The binder, a nanobody, covered a largely helical surface on a caspase family p20 domain-containing protein from Daphnia. Nonpolar side chains lay at the middle of this surface, with polar and charged ones around them and a loop along one edge.

Target sequence: MNFEKFNGNIVGQRIGSEKDVIHLDQLLQQLGYKVIIKSDLTWMEMNDELESFTKSEDHIVADSVIVAVMSHGKSGTHDEGTLIYTKDCKFFSSEDLLRRFNNLNCPLLKGKPKIFFFQFCRGDNIDIGHRVSPIIFQSGRTVTDGNPVPTSPTEIERSYGDMLITYSTLPGYVSYREESEGTWFIKALSLTFMRDAHECHVDRLLQIVDEQIRHWTGTKNGKQTLEIIKRGFNRKFYFNPGLWK

Starting nanobody: EVQLVESGGGLVQAGDSLRLSCTASGRLSRRDGIAWFRQAPGKEREFVSVIISIILFTDYADSVRGRFSISADSAKNTVYLQMNSLKPEDTAVYYCAVLIPENYLEYYDPNKLKHWGQGTQVTVSS

Backbone model:
């Protein structure tokens, strides 16, 4: 899903976002995915497409799913995650999107890798970096007070599993886009995956993507760091030939 | 072994257009890219443009962005650099080189490119 043009001039046009769409589409086709592209959806249209996609019987025979969302964003509350702008300048919560793919709401994808690429700002902060001296921190002791969860009379599956979620930036921070070449995240992702997807599992690929972005510097000496989140993503996934082990 | 040959250089006036060609002989992998670099007198070789056709990836140096466009014709094994609105600052020898997948992320670094052509002179008079 890509959002370039927005109603009412509340937020600016994302000029160059079509480059991200092209690069990601071609990459995913080379990786053997059936690609569905949706552009400039209203909130209701996005809701309907997500409902239709999560109920699609195509998932019965699919090995995995990739969901990419590219838009403007801003900080939400803790429970909302990041707020994604839709074409009508309404907000779609990134956490609400992820919930639609959990084991309860998307049983057809249970046990299958679900990979999310979120390209949007998550606030207005610019990471200006620091000059660093070696600092040795002595680790503190940590103590956890965990009680066993009460057992149920039947086997119960946890709500989230097999999710790998990548945000293009940290909470509260900007994500860089070039009007001519597209975003840093999709550029680095596309080139890295085309180089290494035949040998590396997706976790390693995303580590390499983040390391590449680490070397780049934007306006006002700004830096960008990926946030990579695993929700029960405990196996290795290889795109070629789509192994989940 | 692949060999690259540049053509289409010449003398033009500021504001004119030129189209450079980079023709490959021998075998290129479908995953190989082609990059254009230029070297002005007394300066280092600098990045101009790149194409990785299999994913339709293109990039440009800031100094040429919006004026230059890169394209490929796989049937002719040729990459084109269309140079519009030429400036005296564009005067240089233009080279093409092969970008192998191992160096995809370093396409702006001339030390990471392979199979350099011999170059074609572009001269833009004021």
């Amino acid at each position: 899903m890509n959002f370039e043009k927005f109603n009412g001039n509340i937020v600016g046009q994302r000029i160059g976002s079509e480059k991200d769409v092209i690069h990601l589409d071609q990459l995913l086709q080379q990786l053997g995915y059936k690609v569905i592209i949706k552009s400039d959806l209203t909130w209701m249209e996005m809701n309907d497409e997500l409902e239709s996609f999560t109920k699609s019987e195509d998932h019965i025979v699919a090995d995995s799913v990739i969901v990419a969302v590219m838009s403007h964003g801003k900080s939400g509350t803790h429970d909302e995650g990041t707020l994604i702008y839709t074409k009508d300048c309404k907000f779609f919560s990134s956490e609400d999107l992820l919930r639609r793919f959990n084991n309860l709401n998307c049983p057809l994808l249970k046990g299958k890798p679900k990979i999310f690429f979120f390209q949007f700002c998550r606030g207005d902060n610019i990471d200006i970096g620091h000059r660093v001296s070696p600092i040795i921190f002595q680790s503190g002791r940590t103590v956890t007070d965990g009680n066993p969860v009460p057992t149920s009379p039947t086997e119960i599956e946890r709500s989230y599993g097999d999710m790998l979620i990548t945000y293009s930036t940290l909470p509260g921070y900007v994500s860089y886009r070039e009007e001519s070449e597209g975003t840093w995240f999709i550029k680095a992702l596309s080139l890295t995956f085309m180089r290494d997807a035949h040998e590396c599992h997706v976790d390693r690929l995303l580590q390499i993507v983040d390391e590449q972005i680490r070397h780049w510097t934007g306006t006002k000496n700004g830096k960008q760091t990926l946030e990579i989140i695993k929700r029960g993503f405990n196996r290795k996934f290889y795109f070629n030939p789509g192994l989940w082990k | 072994e692949v060999q690259l040959v540049e053509s289409g250089g010449g003398l033009v006036q500021a504001g004119d257009s030129l189209r450079l060609s980079c023709t490959a002989s021998g075998r290129l992998s479908r995953r190989d890219g082609i990059a254009w670099f230029r070297q002005a007198p007394g300066k280092e070789r600098e990045f101009v443009s790149v194409i990785i056709s299999i994913i339709l990836f293109t990039d440009y140096a800031d100094s040429v962005r919006g004026r230059f466009s890169i394209s490929a014709d796989s049937a002719k094994n040729t990459v084109y650099l269309q140079m519009n609105s030429l400036k005296p600052e564009d005067t240089a020898v233009y080279y093409c080189a092969v970008l192998i997948p191992e160096n995809y992320l370093e396409y702006y670094d001339p030390n990471k490119l392979k199979h350099w052509g011999q170059g074609t002179q572009v001269t833009v008079s004021s």

Residues are numbered sequentially along each chain, without an antibody numbering scheme. In the starting model, the binder's CDR2 laid I54, I55, L56 and F57 across target residues that included H23, Q26, L191 and M194. CDR3 met the target's K187, L191, M194, R195 and Q212, while R31 of CDR1 reached the target's backbone. The binder's D59 and framework residue R65 faced the target loop carrying E181. All structures and effects described here were computed, and none was confirmed by experiment.

## Mutant 1: D59Q

With D59Q in CDR2, predicted binding was stronger. The aspartate had formed a salt bridge with the target's K187, but it also sat close to the like charge of E181. Glutamine gave up the salt bridge and stayed against E181 as a neutral neighbor, which suggests that removing the repulsion was worth more than keeping the ion pair. This mutant became the best design so far.

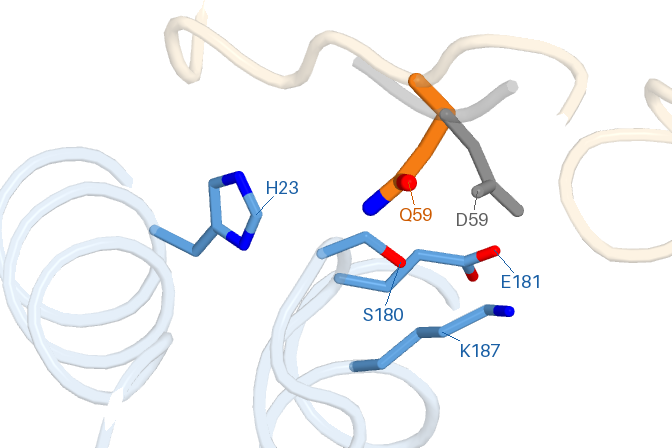
D59Q is shown near the target's H23, S180, E181 and K187, with the old side chain in gray, the new one in orange and target residues in blue. The close-ups each come from a single predicted structure, whose polar contacts are dashed; a bond that most other predictions lack is treated as absent in the text.

## Mutant 2: F57M

F57M, also in CDR2, was predicted to destabilize the complex severely. The phenylalanine had rested against the target's H23, K187 and L191, whereas the methionine mutant could not be placed reliably on the target. Methionine is nonpolar but flexible, and it probably could not replace the broad, rigid face of the ring. F57 stayed.

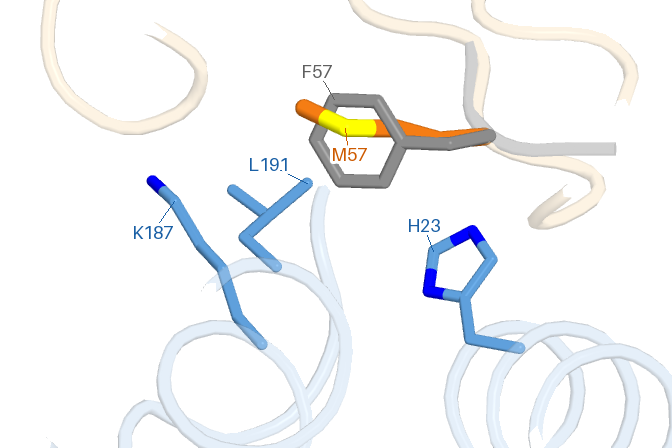
F57M is overlaid on the earlier pose beside the target's H23, K187 and L191.

## Mutant 3: L105A

The CDR3 mutation L105A was expected to reduce affinity. Leucine had touched the target's L191 and Q212. Alanine kept both and also met W216, but the binder shifted. In the new pose, the binder's I55 made a backbone hydrogen bond to the target's Q30, and its Q59 bonded to the target's H23. Meanwhile the binder's R31 lost its hold on the target's M194 and R195 backbone and came near the positive charge of R195. A smaller side chain seems to have let the whole binder settle less favorably, and the mutation was dropped.

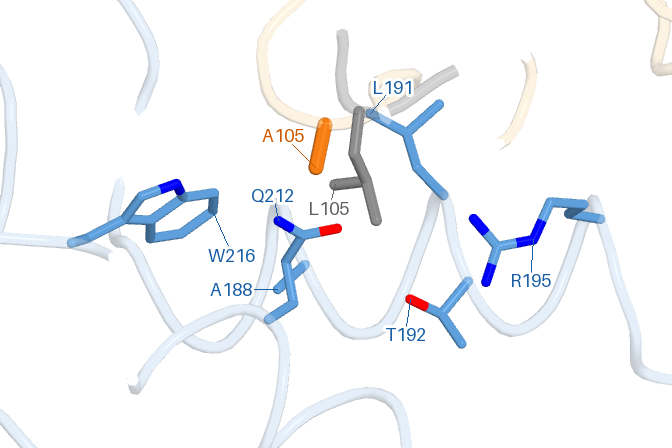
L105A is shown among the target's A188, L191, T192, R195, Q212 and W216.

## Mutant 4: R31Y

Predicted binding was far weaker with R31Y in CDR1. Arginine had lain against the target's M194 and hydrogen-bonded to the backbone of M194 and R195. No dependable complex emerged with tyrosine. Its hydroxyl can donate a hydrogen bond, but a stiff, uncharged ring was probably unable to present it where the arginine tip had been. R31 was retained.

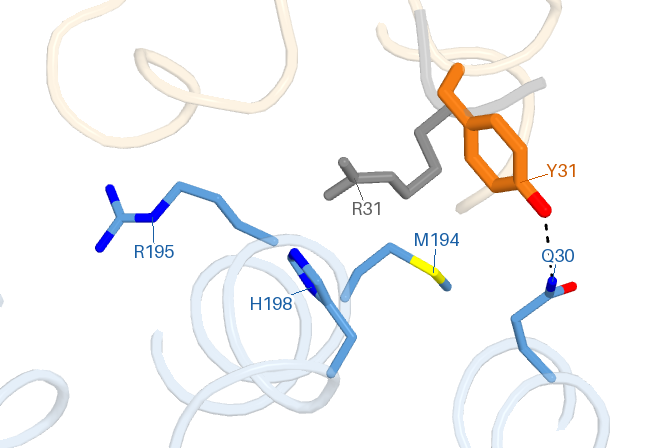
R31Y is shown with the target's Q30, M194, R195 and H198.

## Mutant 5: L105T

The L105T mutant was predicted to bind more weakly than the best design so far. Like leucine, threonine touched the target's L191 and Q212, and it added a hydrogen bond to Q212. That bond apparently did not make up for the smaller nonpolar surface, so leucine remained.

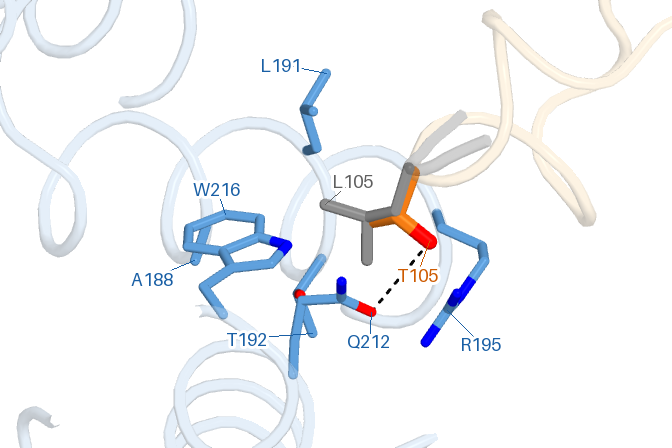
L105T is shown near the target's L191, Q212 and W216.

## Mutant 6: R31L

R31L was expected to reduce affinity sharply, and it left the binder's position uncertain. Leucine could in principle lie against the target's M194, as arginine had, but its side chain cannot hydrogen-bond to the backbone there. Nonpolar contact alone appeared insufficient, and the mutation was discarded.

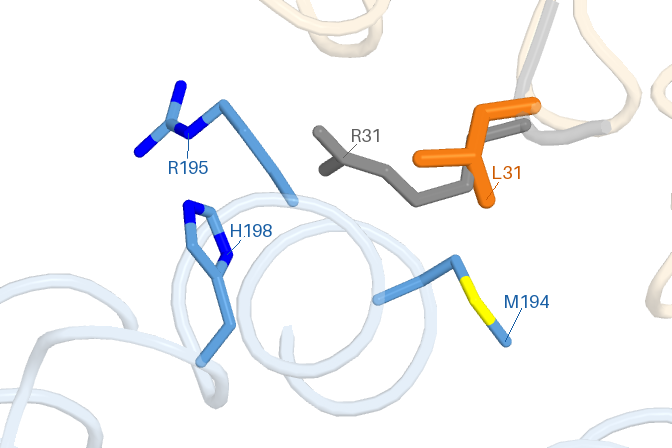
R31L is shown beside the target's M194, R195 and H198.

## Mutant 7: R30A and L105K

Together, R30A in CDR1 and L105K in CDR3 were predicted to destabilize the complex greatly. The binder's R30 had only grazed the target's Q30, while its L105 had leaned on the target's L191 and Q212. The mutant had no trustworthy pose. A lysine charge beside L191 is a plausible cause, but the loss of R30 may also have mattered. Neither mutation was kept.

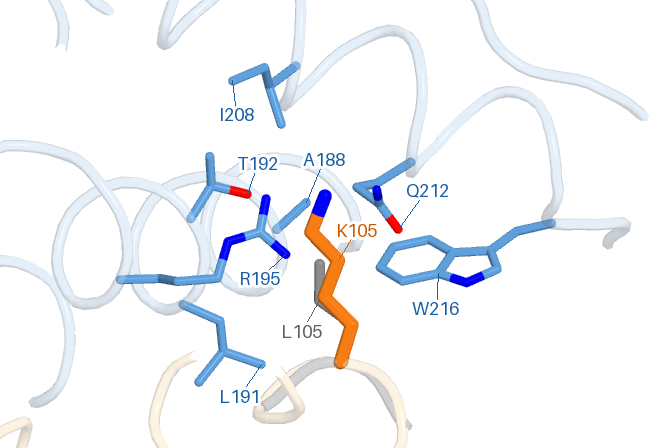
L105K is overlaid on the earlier pose near the target's L191, R195, I208, Q212 and W216.

## Mutant 8: R31K

R31K left predicted binding about the same. Lysine still lay against the target's M194 and hydrogen-bonded to its backbone, though the bond to the R195 backbone was gone. A long, flexible side chain ending in a positively charged donor thus seemed to be what mattered, since it can reach a backbone carbonyl. With no gain from lysine, the best design so far kept arginine.

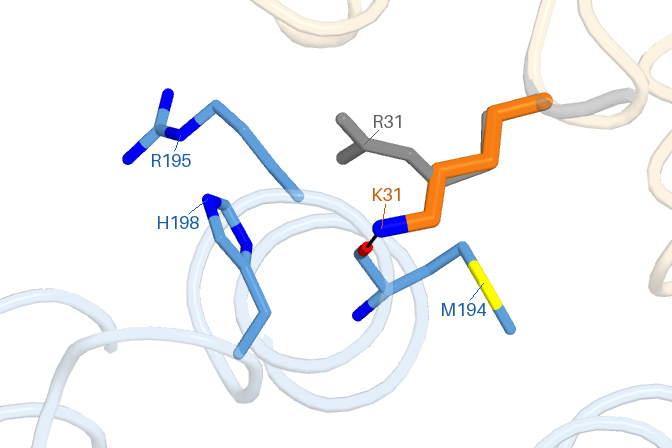
R31K is shown beside the target's M194, R195 and H198.

## Mutant 9: I55N and E102D

Combining I55N in CDR2 with E102D in CDR3 made predicted binding much weaker. The binder's I55 had nestled against the target's Q26 and M194, and its E102 had only brushed the target's R195. The mutant did not dock convincingly. Putting a polar amide against methionine looks more disruptive than shortening a peripheral acid, but the two were not tested separately. Both were set aside.

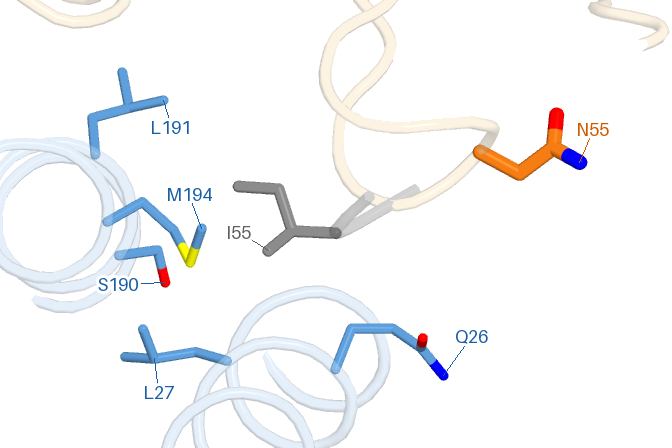
I55N is overlaid on the earlier pose among the target's Q26, L27, S190, L191 and M194.

## Mutant 10: R31I

With R31I, the nanobody was predicted to bind far more weakly, and no credible pose was found. Like leucine, isoleucine has neither the reach nor the donor group that let arginine and lysine bond to the target's M194 backbone, which probably explains their shared result. Arginine stayed.

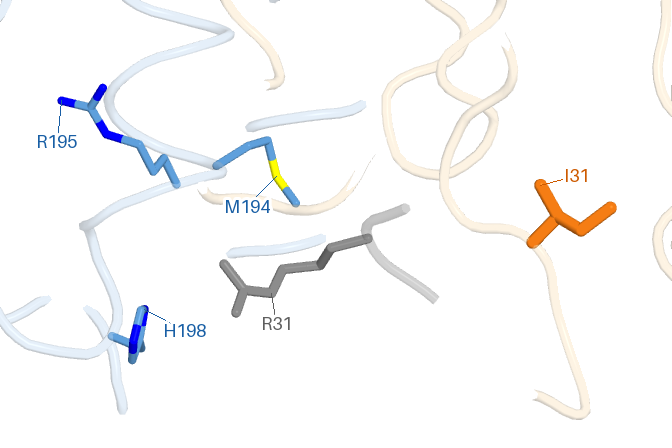
R31I is overlaid on the earlier pose beside the target's M194, R195 and H198.

## Mutant 11: F57L

F57L was expected to cause a large drop in affinity. The ring's contacts with the target's H23, K187 and L191 gave way to an unreliable model of the complex. Since leucine fared as methionine had, nonpolar character alone did not seem enough, and the site likely needed the size or flatness of an aromatic ring. The mutation was not carried forward.

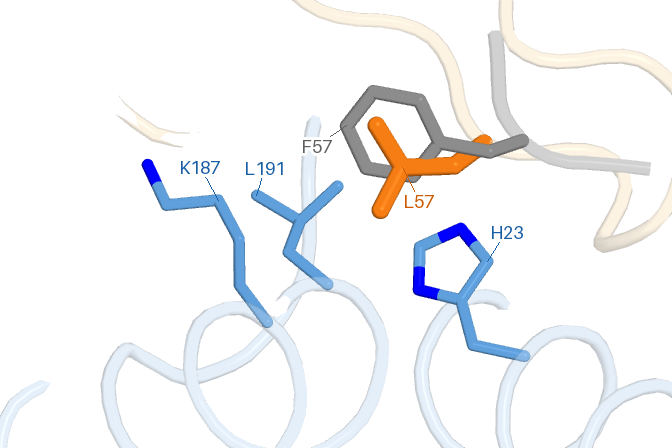
F57L is shown with the target's H23, K187 and L191.

## Mutant 12: P101D and L105Y

The CDR3 pair P101D and L105Y was predicted to destabilize the complex markedly. Proline had sat against the target's R195 and leucine against L191 and Q212, but the mutant's placement was unresolved. Aspartate might have paired with R195, yet removing proline may have loosened the loop, and the tyrosine hydroxyl may have lacked a partner. The blame could not be divided, and both were dropped.

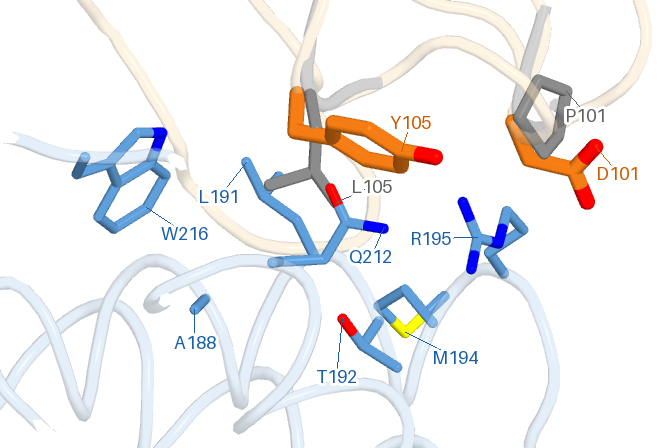
L105Y and P101D are overlaid on the earlier pose near the target's L191, M194, R195, Q212 and W216.

## Mutant 13: P101A and Y104T

Predicted binding became far weaker when P101A was paired with Y104T in CDR3. The tyrosine had spread across the target's L191, M194 and R195, with proline also against R195. No well-defined complex resulted. Threonine is too short to cover the same surface and alanine restrains a loop less than proline, so either could have contributed. The original residues remained.

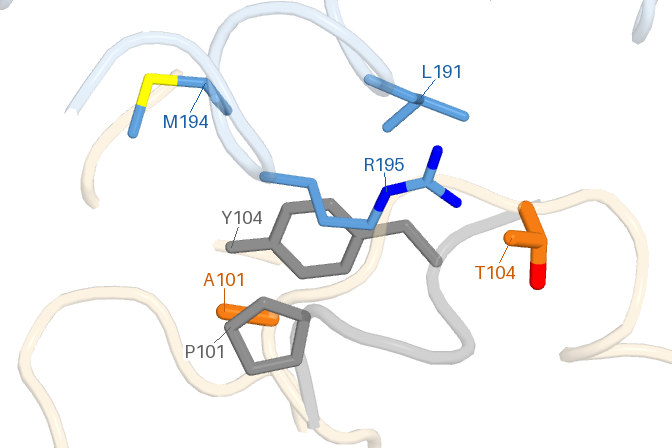
Y104T and P101A are overlaid on the earlier pose beside the target's L191, M194 and R195.

## Mutant 14: L105F

L105F was expected to enhance affinity. Phenylalanine kept leucine's contacts with the target's L191 and Q212 and extended to A188, R195 and W216. The larger ring apparently filled a hollow that leucine had only partly occupied, in keeping with the weaker predictions for alanine and threonine. This mutant, carrying Q59 and F105, became the best design so far.

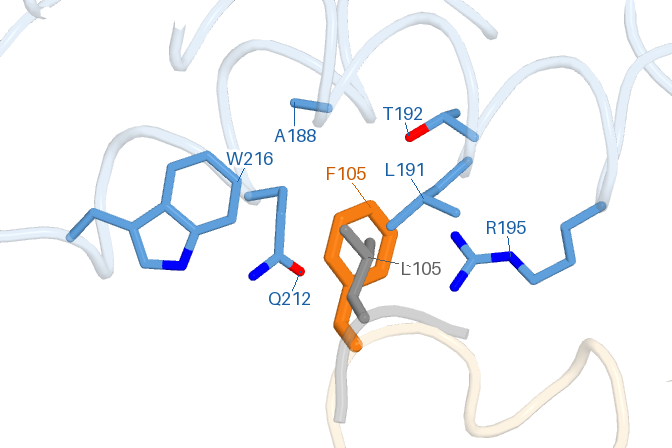
L105F is shown among the target's A188, L191, T192, R195, Q212 and W216.

## Mutant 15: P101A and Y104F

The mutant with P101A and Y104F was predicted to bind much more weakly. Alanine still touched the target's R195, and phenylalanine met L191, M194 and R195 just as tyrosine had, so the contacts did not explain the loss. Every mutant lacking P101 had fared badly, which hints at a role in shaping CDR3, but each had also carried another mutation. Neither change was adopted.

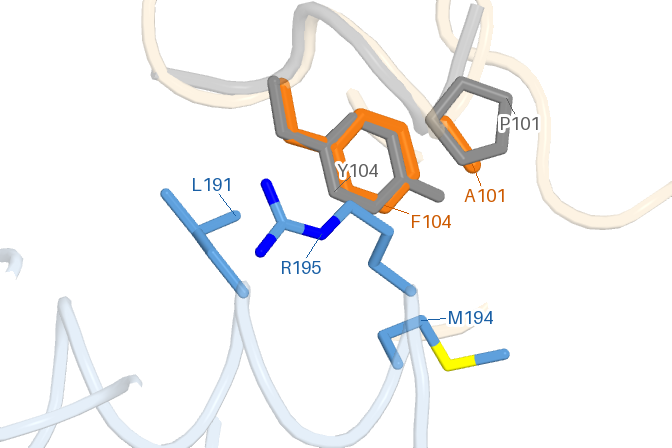
Y104F and P101A are shown with the target's L191, M194 and R195.

## Mutant 16: I54T and F57T

I54T and F57T, both in CDR2, were expected to reduce affinity steeply. The binder's I54 had contacted the target's Q30 and M194, and its F57 had covered the target's H23, K187 and L191. With smaller, more polar threonines, the binder found no secure placement. Losing the ring could have been enough, given the earlier results at that position, so the effect of I54T remained unknown. Both were discarded.

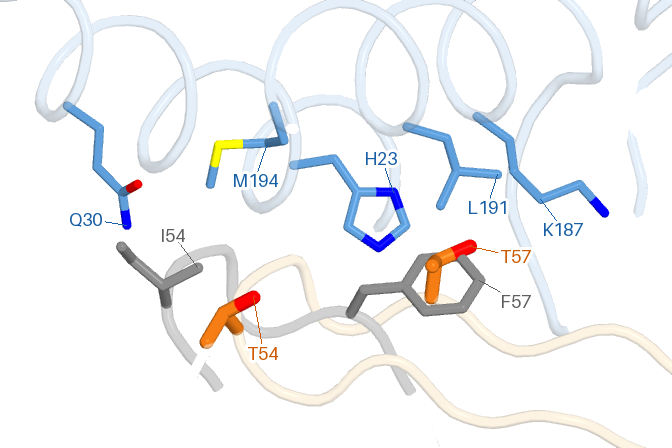
F57T and I54T are shown with the target's H23, Q30, K187, L191 and M194.

## Mutant 17: Q59S and I100R

Q59S in CDR2 and I100R in CDR3 were together predicted to stabilize the complex. Glutamine had simply rested against the target's E181, whereas serine hydrogen-bonded to it. The binder's position 100 made no steady target contact as either isoleucine or arginine. The new bond is the more visible explanation, but an indirect effect of arginine on the loop or on overall charge could not be excluded. Both mutations were kept.

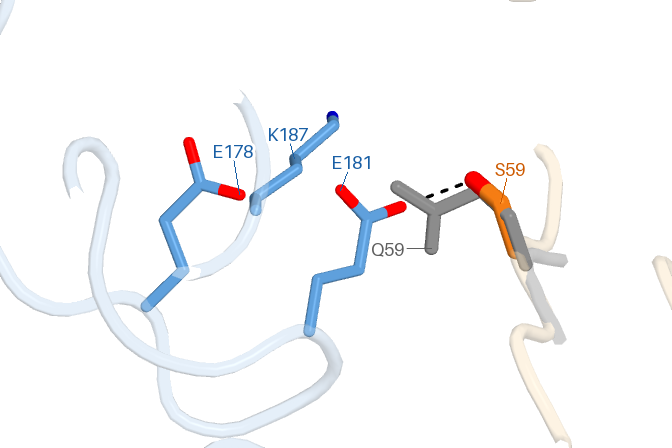
Q59S is shown near the target's E178, E181 and K187.

## The resulting design

Mutant 17 was the best overall, differing from the start by D59S, I100R and L105F. It was predicted to bind far more tightly than the starting nanobody, and its interface was modelled with confidence.

Final nanobody: EVQLVESGGGLVQAGDSLRLSCTASGRLSRRDGIAWFRQAPGKEREFVSVIISIILFTSYADSVRGRFSISADSAKNTVYLQMNSLKPEDTAVYYCAVLRPENYFEYYDPNKLKHWGQGTQVTVSS

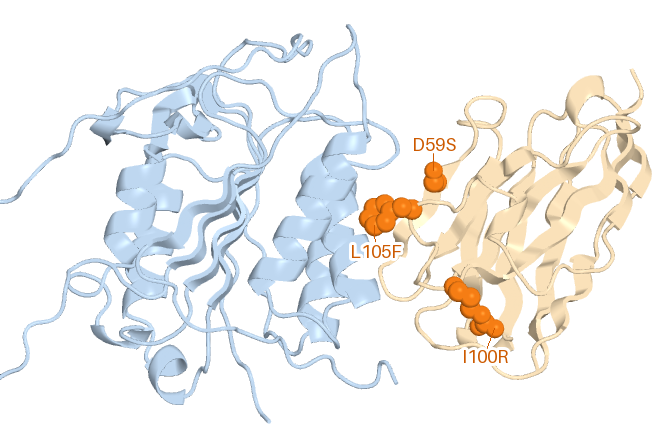
The whole final complex is shown with the target in pale blue, the binder in pale orange and the side chains that differ from the start as orange spheres.

## What this target wants from a binder

The predictions favored nonpolar coverage of the target's L191 and M194 and their neighbors. Phenylalanine suited binder position 57, against the target's H23, K187 and L191, and position 105, in the hollow running from L191 to W216. The binder's I54, I55, P101 and Y104 also covered the central surface and looked worth preserving, although they were only ever changed in double mutants.

Around that center, the predictions favored specific polar partners. Binder position 31 did best with arginine or lysine reaching the backbone at the target's M194. Position 59 preferred a neutral polar residue facing the target's E181, with serine, accompanied by R100, in the best design.

The changes to avoid, on these predictions, were an acid at 59, aliphatic replacements for F57, small side chains at 105, and tyrosine, leucine or isoleucine at 31.